The target was the bacterial flagellar protein FliS.

Target sequence: MANAYGKARQRFVEQEIMNAPVQKLVLMVYDLIITSLQKGDIFKARSAIKELIDGLDFENGGEVAKNLMSLYEYAYRLIGENQIEEASKVFEELREAWVQAFFPNGY

Starting minibinder sequence: MTRRERRRLRRIRRRKAFLKKRLVDFASGNGPDMTQEEANEMVFEYQELLDEQIELERKEAAE

Structure prediction before any mutation:
């Protein structure tokens, strides 16, 4: 009984986190970048990265926003150097971390 | 790119900024009442607008 009750409460809390629309918007852009790189659409991939950079909130995001900016700029440079697989890996890893942080029950 | 397409691009950018602000306010609890389904629809609209923006920008870059 205690395990079932505790599991239900945990699932409820996790589901409220999972449904945060702003975090879904970020996942959508990560997916757009990953699929664009898979298709070889460099223009779209770089444009979507710029969308993420423009969306960063350095005033309220602190060290996290600064770290994301560094990763986004690194990936943008990799794409310009035709290192597509490495750039894709950056966003695949970012996507996984984002899901774990904000959508632990899945996206 | 035509003058009409330039106007459309400006409208897209303005609409995206509005949608993003609404979604940020919703996540912070500071926005008007909005259901989860309405918020998801705004994310979908944002995605469609971003796709259109990129295609217009691609056309501009090719000129």
């Amino acid at each position: 009984m205690a395990n079932a009750y505790g599991k239900a409460r945990q699932r409820f809390v996790e589901q409220e986190i999972m449904n945060a629309p702003v975090q879904k918007l970020v996942l959508m852009v990560y997916d757009l970048i990953i699929t664009s790189l898979q298709k070889g659409d460099i223009f779209k991939a770089r444009s979507a990265i710029k969308e993420l950079i423009d969306g960063l909130d350095f005033e309220n995001g602190g060290e996290v926003a600064k770290n994301l900016m560094s990763l986004y700029e690194y990936a943008y440079r990799l794409i310009g150097e035709n290192q597509i697989e490495e750039a894709s890996k950056v966003f695949e890893e970012l996507r996984e971390a984002w899901v774990q942080a904000f959508f632990p029950n899945g996206y | 790119m035509t003058r009409r397409e330039r106007r459309r691009l400006r409208r897209i950018r303005r609409r995206k900024a509005f949608l993003k602000k609404r979604l940020v306010d919703f996540a912070s609890g500071n926005g008007p009442d909005m259901t989860q389904e309405e918020a998801n629809e705004m994310v979908f609209e944002y995605q469609e607008l971003l796709d259109e923006q990129i295609e217009l920008e691609r056309k501009e870059a090719a000129e």

All structures and binding outcomes described here are predictions, and none has been checked by experiment.

## Candidate 1: Q47Y

In the starting design, the first baseline, Q47 on the binder's second helix rested against target M28. Where Q47Y was made, predicted affinity climbed, and this candidate became the baseline.

The tyrosine reached target L32 as well as M28, probably covering this nonpolar patch better than glutamine could. Elsewhere, binder F44 met target M28, while binder V24, N40 and Y46 lost their contacts with target V22, K24 and M28, respectively.

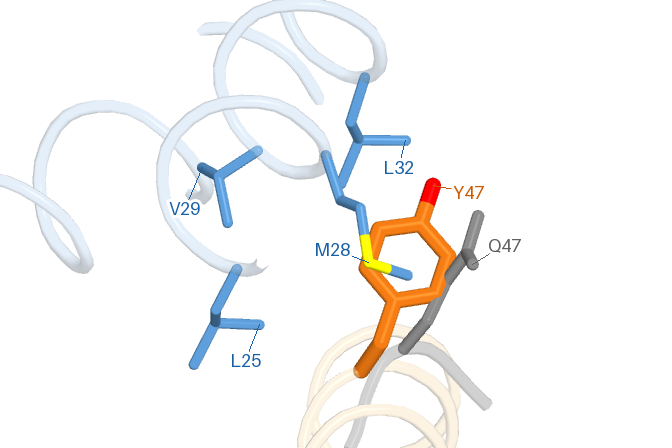
Q47Y is shown with the old side chain in gray, the new one in orange, and target L25, M28, V29 and L32 in blue. In every panel, a dashed line is a polar contact in that particular model; the text counts only contacts that most of the models share.

## Candidate 2: R58G+A61Q

Near the end of the second helix, binder R58 formed a salt bridge with target D41 and lay against target F43, close to the like charge of target K44. Binder A61 only grazed F43. The predicted effect of R58G+A61Q on binding was strongly unfavorable, and the baseline stood.

The new glutamine leaned on target F43, but the glycine hardly reached it and offered no salt bridge. These losses, perhaps with glycine's tendency to loosen helices, could explain the drop.

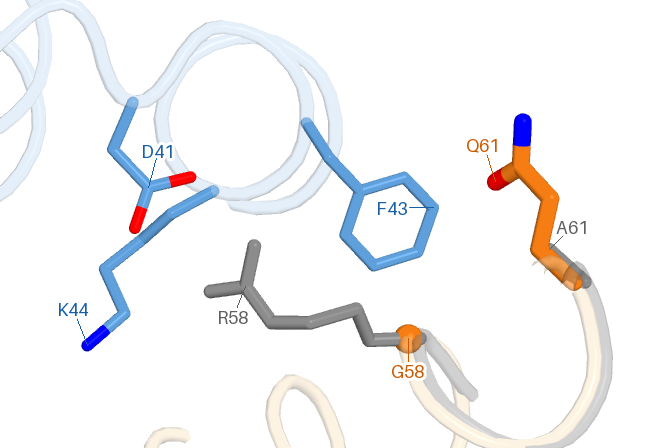
R58G+A61Q is shown beside target D41, F43 and K44.

## Candidate 3: F26S+R58H

Binder F26, on the first helix, covered target P21, while binder R58 engaged target D41 and F43. For F26S+R58H, binding was expected to fall, so neither change was kept.

Serine made no lasting contact, and histidine stayed against target F43 without the salt bridge. Either the missing ring or the missing charge pair could have been responsible.

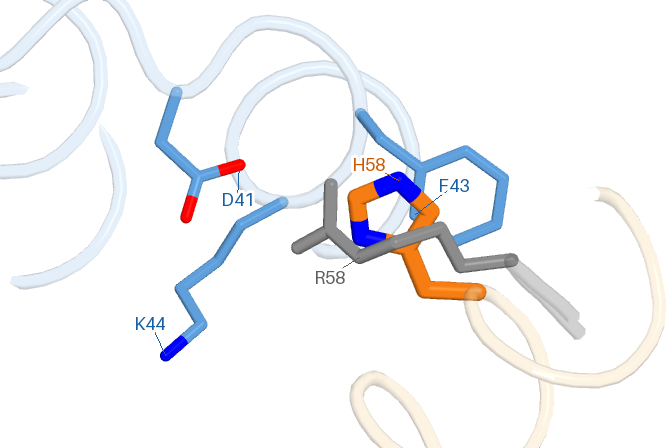
R58H appears with target D41, F43 and K44.

## Candidate 4: K20L+M34L

On the first helix, binder K20 donated a hydrogen bond to the backbone of target D54 and paired with target D57. Binder M34, in the loop, had no regular partner on the target. Bearing K20L+M34L, the binder was predicted to bind with about the same strength, and the baseline was retained.

Neither leucine settled against the target. The lysine's polar contacts may have been worth little, as is common where water competes for the same groups.

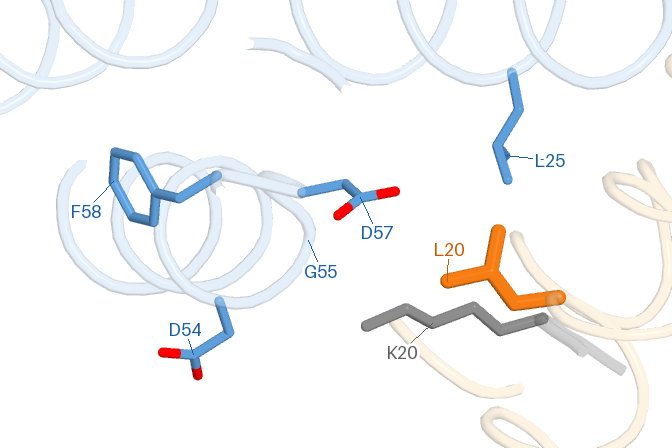
K20L is drawn with target L25, D54, G55, D57 and F58.

## Candidate 5: K20L+L50V

This candidate again replaced binder K20, the partner of target D54 and D57, along with second-helix L50, which lay against target E51. Relative to the baseline, K20L+L50V made the modelled interaction much weaker and was discarded.

Binder L20 skimmed target G55, and binder V50 still touched target E51. Because K20L had been tolerated alongside M34L, suspicion fell on L50V, although it was not tested alone. Valine is shorter than leucine and less suited to a helix, so it may have filled the site poorly.

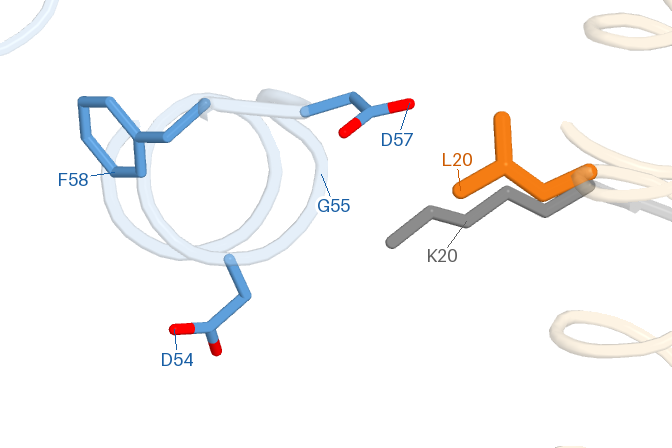
K20L is shown near target D54, G55, D57 and F58.

## Candidate 6: V24I

Binder V24, on the first helix, made only glancing contact with target V22. With V24I in place, predicted affinity was essentially preserved, and the baseline kept its valine.

Isoleucine touched target V22 just as lightly, suggesting that its extra carbon found little surface to bury.

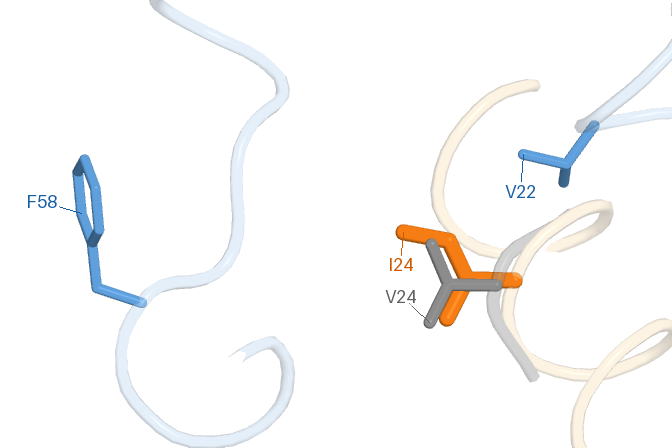
V24I appears beside target V22 and F58.

## Candidate 7: K20E+A27M

Both changes lay on the binder's first helix, where K20 engaged target D54 and D57 and A27 brushed target V22. The computed effect of K20E+A27M on binding was roughly neutral, and the pair was not carried forward.

The glutamate lay against target L56, and the methionine made fuller contact with target V22. New packing may have offset the lost polar contacts, or those contacts may have mattered little, as candidate 4 suggested.

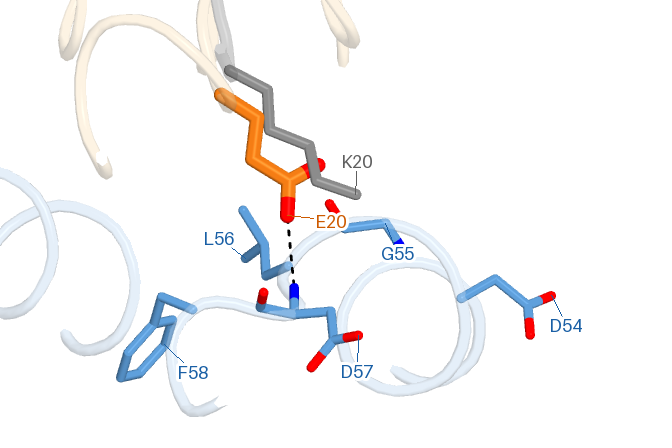
K20E is drawn with target D54, G55, L56, D57 and F58.

## Candidate 8: R58I

Here binder R58, which paired with target D41 and rested on target F43, was changed alone. For R58I, binding was expected to fall sharply, so arginine stayed.

Isoleucine kept contact with target F43, and binder Y46 gained contact with target L56, but the salt bridge disappeared. A nonpolar side chain was apparently not enough. Pairing with target D41 seemed to outweigh any repulsion the arginine felt from target K44.

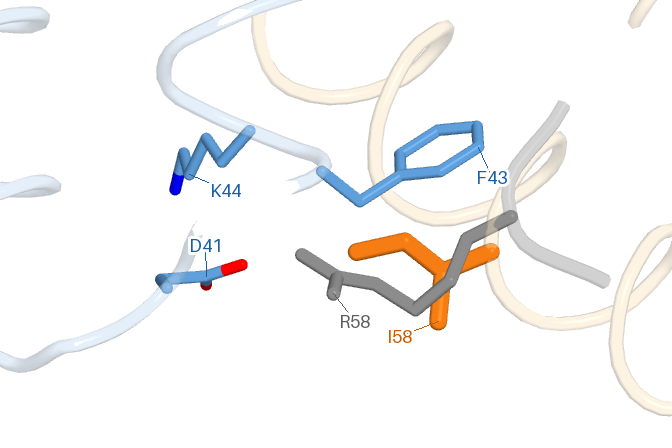
R58I is shown with target D41, F43 and K44.

## Candidate 9: F26Y+F44Y

Binder F26 sat against target P21, and binder F44, on the second helix, against target K24 and M28. Bearing F26Y+F44Y, the binder was predicted to bind more strongly. Both changes joined Q47Y in the new baseline.

Binder Y26 spanned target M18 and P21, while binder Y44 hydrogen-bonded to target K24 and remained on M28. Binder N40 also came against target P21. Tyrosine plausibly helped by preserving each ring while adding reach and a polar tip, but the gain could not be assigned to either change alone.

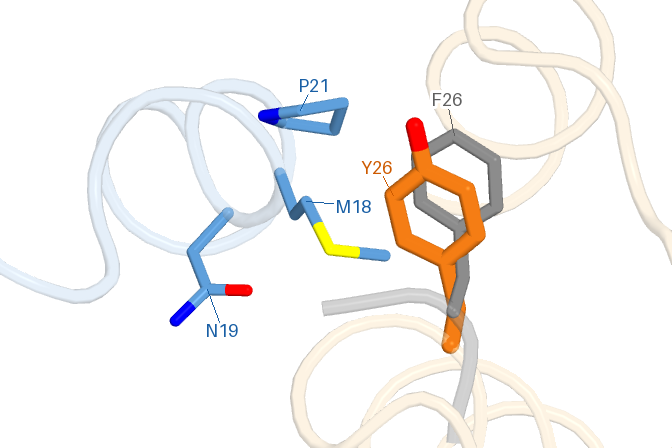
F26Y appears with target M18, N19 and P21.

## Candidate 10: Y47M+I54R

On the second helix, binder Y47 covered target M28 and L32, and binder I54 nestled among target F43, K44 and S47. Relative to the baseline, Y47M+I54R made the predicted interaction far weaker and was rejected.

The binder could not be placed reliably, so its new contacts were unknown. Arginine would have brought a long, positive side chain into a packed site beside target K44, and losing the tyrosine ring may have added to the cost.

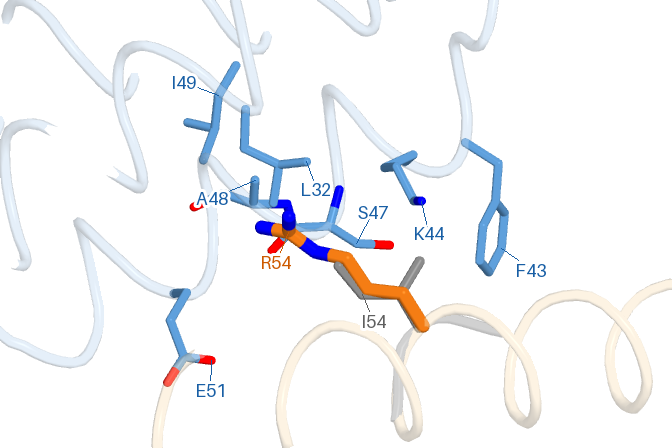
I54R is overlaid on the baseline pose beside target L32, F43, K44, S47, A48, I49 and E51.

## Candidate 11: L50R+I54D

Binder L50 met target E51, and binder I54, a helical turn away, met target F43, K44 and S47. Where L50R+I54D was made, predicted affinity dropped steeply, and the baseline remained.

No trustworthy bound arrangement emerged. Although arginine might in principle pair with target E51, both changes put charges where nonpolar side chains had packed, and stripping water from those charges was probably costly.

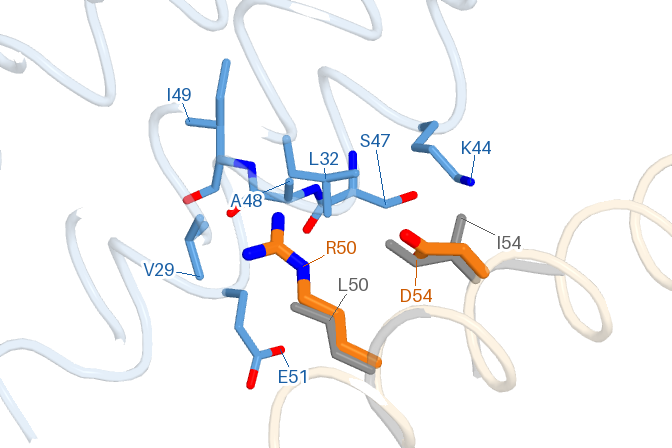
L50R+I54D is overlaid on the baseline pose with target V29, L32, K44, S47, A48, I49 and E51.

## Candidate 12: Y47F+E55Y

Binder Y47 lay over target M28 and L32, while E55, farther along the same helix, formed a salt bridge with target K44. The computed effect of Y47F+E55Y on binding was highly unfavorable, and both changes were dropped.

The phenylalanine left target M28 and contacted target V29, L32, S47, A48 and E51, while binder Y55 found no stable partner. Binder K20 lost its hydrogen bond to the target D54 backbone, and binder N40 left target P21. The ring's new contacts apparently failed to compensate for these losses and the broken salt bridge, though the two changes could not be separated.

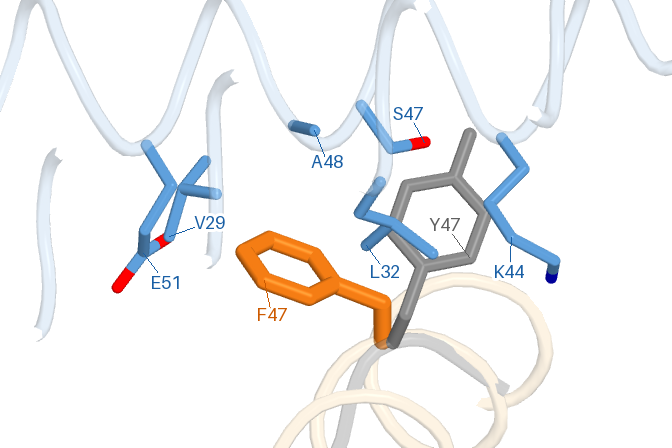
Y47F is shown with the baseline binder overlaid on the new pose, beside target V29, L32, K44, S47, A48 and E51.

## Candidate 13: K16L+E55K

Binder K16, on the first helix, formed a salt bridge with target E51, as binder E55 did with target K44. For K16L+E55K, binding was expected to decline, leaving the baseline in place.

Neither new residue held a contact with the target, although binder V24 now touched target F58. The broken charge pairs offered a likely explanation, and the new lysine may also have been repelled by target K44.

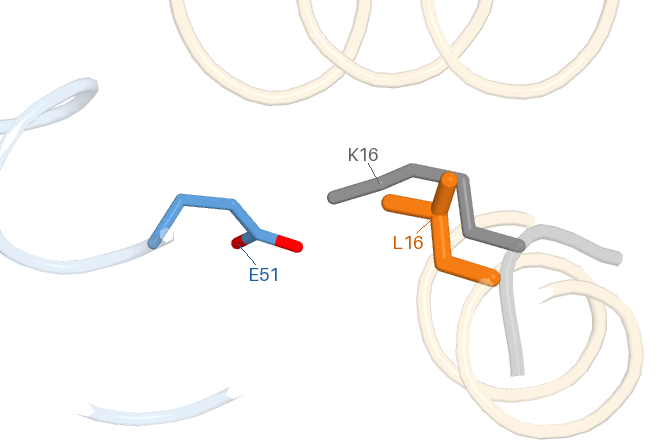
K16L is drawn beside target E51.

## Candidate 14: N40D+R58M

Early in the second helix, binder N40 touched target P21, while binder R58 engaged target D41 and F43. Bearing N40D+R58M, the binder was predicted to bind less strongly, and neither change was adopted.

The aspartate formed a salt bridge with target K24, against which binder Y44 now also packed. Methionine remained on target F43 but could not pair with D41. The new salt bridge seemingly did not make up for the old one.

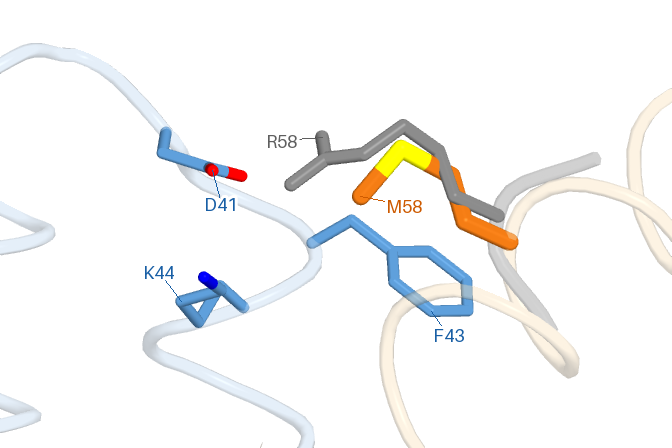
R58M appears beside target D41, F43 and K44.

## Candidate 15: K16R

This change kept the positive charge of binder K16, the salt-bridge partner of target E51. Relative to the baseline, K16R made the modelled interaction weaker, so lysine was retained.

Arginine also formed the salt bridge, and the contacts therefore did not explain the decline.

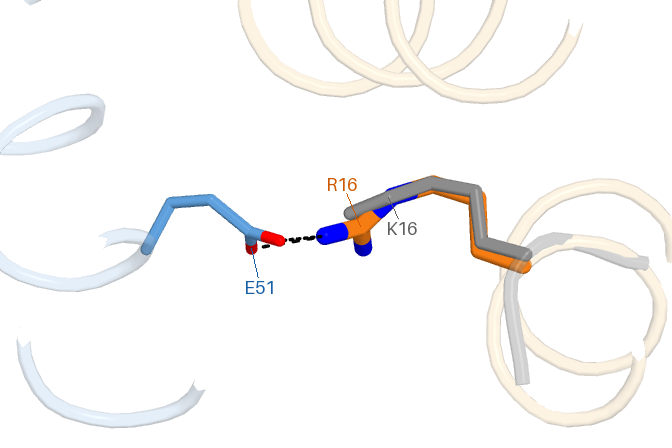
K16R is shown with target E51.

## Candidate 16: L23R+L50P

Binder L23, on the first helix, lightly touched target V22 and L25, and binder L50 rested on target E51. With L23R+L50P, predicted affinity plunged, and the candidate was set aside.

No dependable placement was found for the binder. Proline probably disrupted the second helix, since it cannot donate a backbone hydrogen bond, and arginine would have been a poor match for the nonpolar surface facing binder position 23.

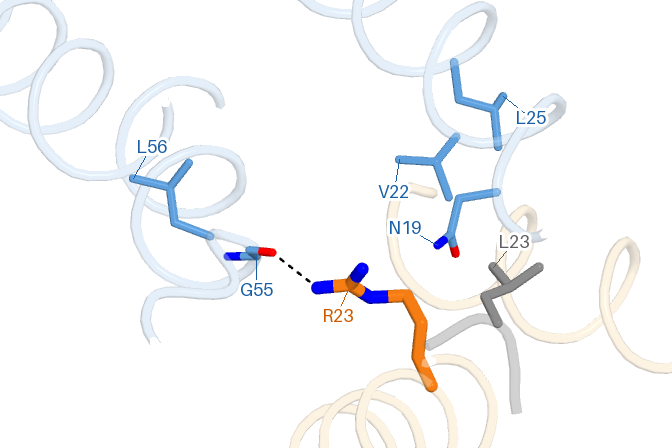
L23R is drawn with target N19, V22, L25, G55 and L56.

## Candidate 17: I54D

Binder I54, seated among target F43, K44 and S47, was now changed alone. The predicted effect of I54D on binding was severely unfavorable, and isoleucine stayed.

The aspartate touched only target K44, and the binder shifted on the target. Binder Y46 no longer packed against target E51, and binder E55 lost its salt bridge to target K44. Despite the nearby positive charge, this site appeared to need nonpolar bulk to hold the helix in position.

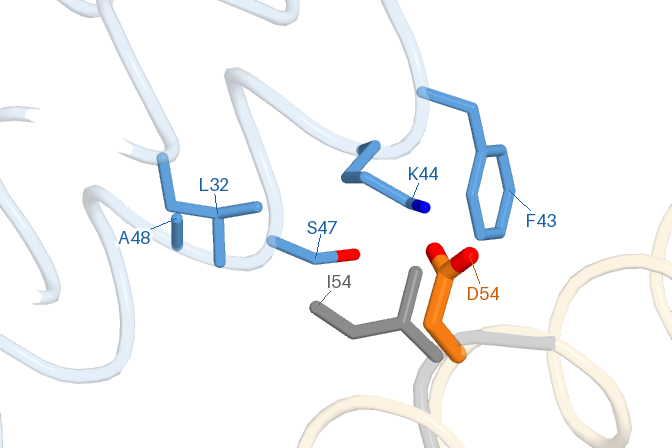
I54D appears with target L32, F43, K44, S47 and A48.

## Candidate 18: Y44D+L50H

Binder Y44 hydrogen-bonded to target K24 and covered target M28, while binder L50 adjoined target E51. For Y44D+L50H, binding was expected to fall a long way, and the baseline was unchanged.

The bound arrangement was too uncertain to assign contacts. Aspartate presumably could not replace the ring over target M28, and histidine may have been too polar or rigid for the leucine's site.

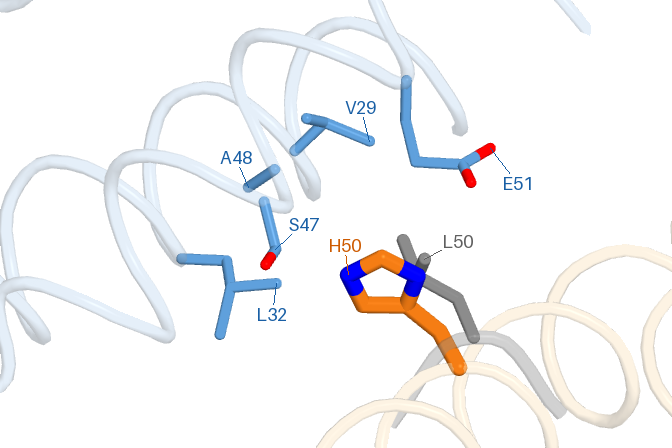
L50H is shown beside target V29, L32, S47, A48 and E51.

## The resulting design

The best design was candidate 9, carrying F26Y+F44Y+Q47Y. It was predicted to bind far better than the starting design, with a confidently modelled interface.

Final sequence: MTRRERRRLRRIRRRKAFLKKRLVDYASGNGPDMTQEEANEMVYEYYELLDEQIELERKEAAE

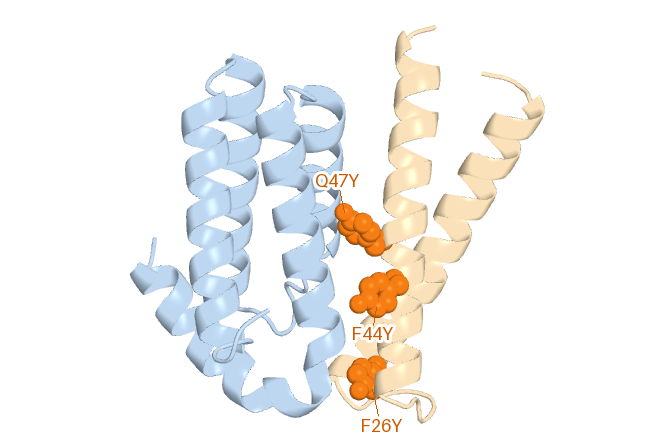
The whole final complex is shown with the target in pale blue, the binder in pale orange, and side chains that differ from the start as orange spheres.

The predictions favored an interface carried mainly by the binder's second helix. They preferred tyrosine at binder position 47, over target M28 and L32, and tyrosines at 26 and 44, tested together, facing target M18 and P21 and target K24 and M28, respectively. They also favored nonpolar bulk at binder I54 and probably L50, although the latter was never changed alone. Among the binder's charged residues, R58 opposite target D41 had the clearest support, followed by lysine at 16 opposite target E51 and, less certainly, glutamate at 55 opposite target K44.

Binder positions 20, 24, 27 and 34 appeared tolerant but yielded no predicted gain. The changes to avoid were charges at 54, any that broke the salt bridge at 58, and even the conservative K16R. Paired changes also cautioned against valine, polar residues or proline at 50, and against removing the rings at 26, 44 and 47.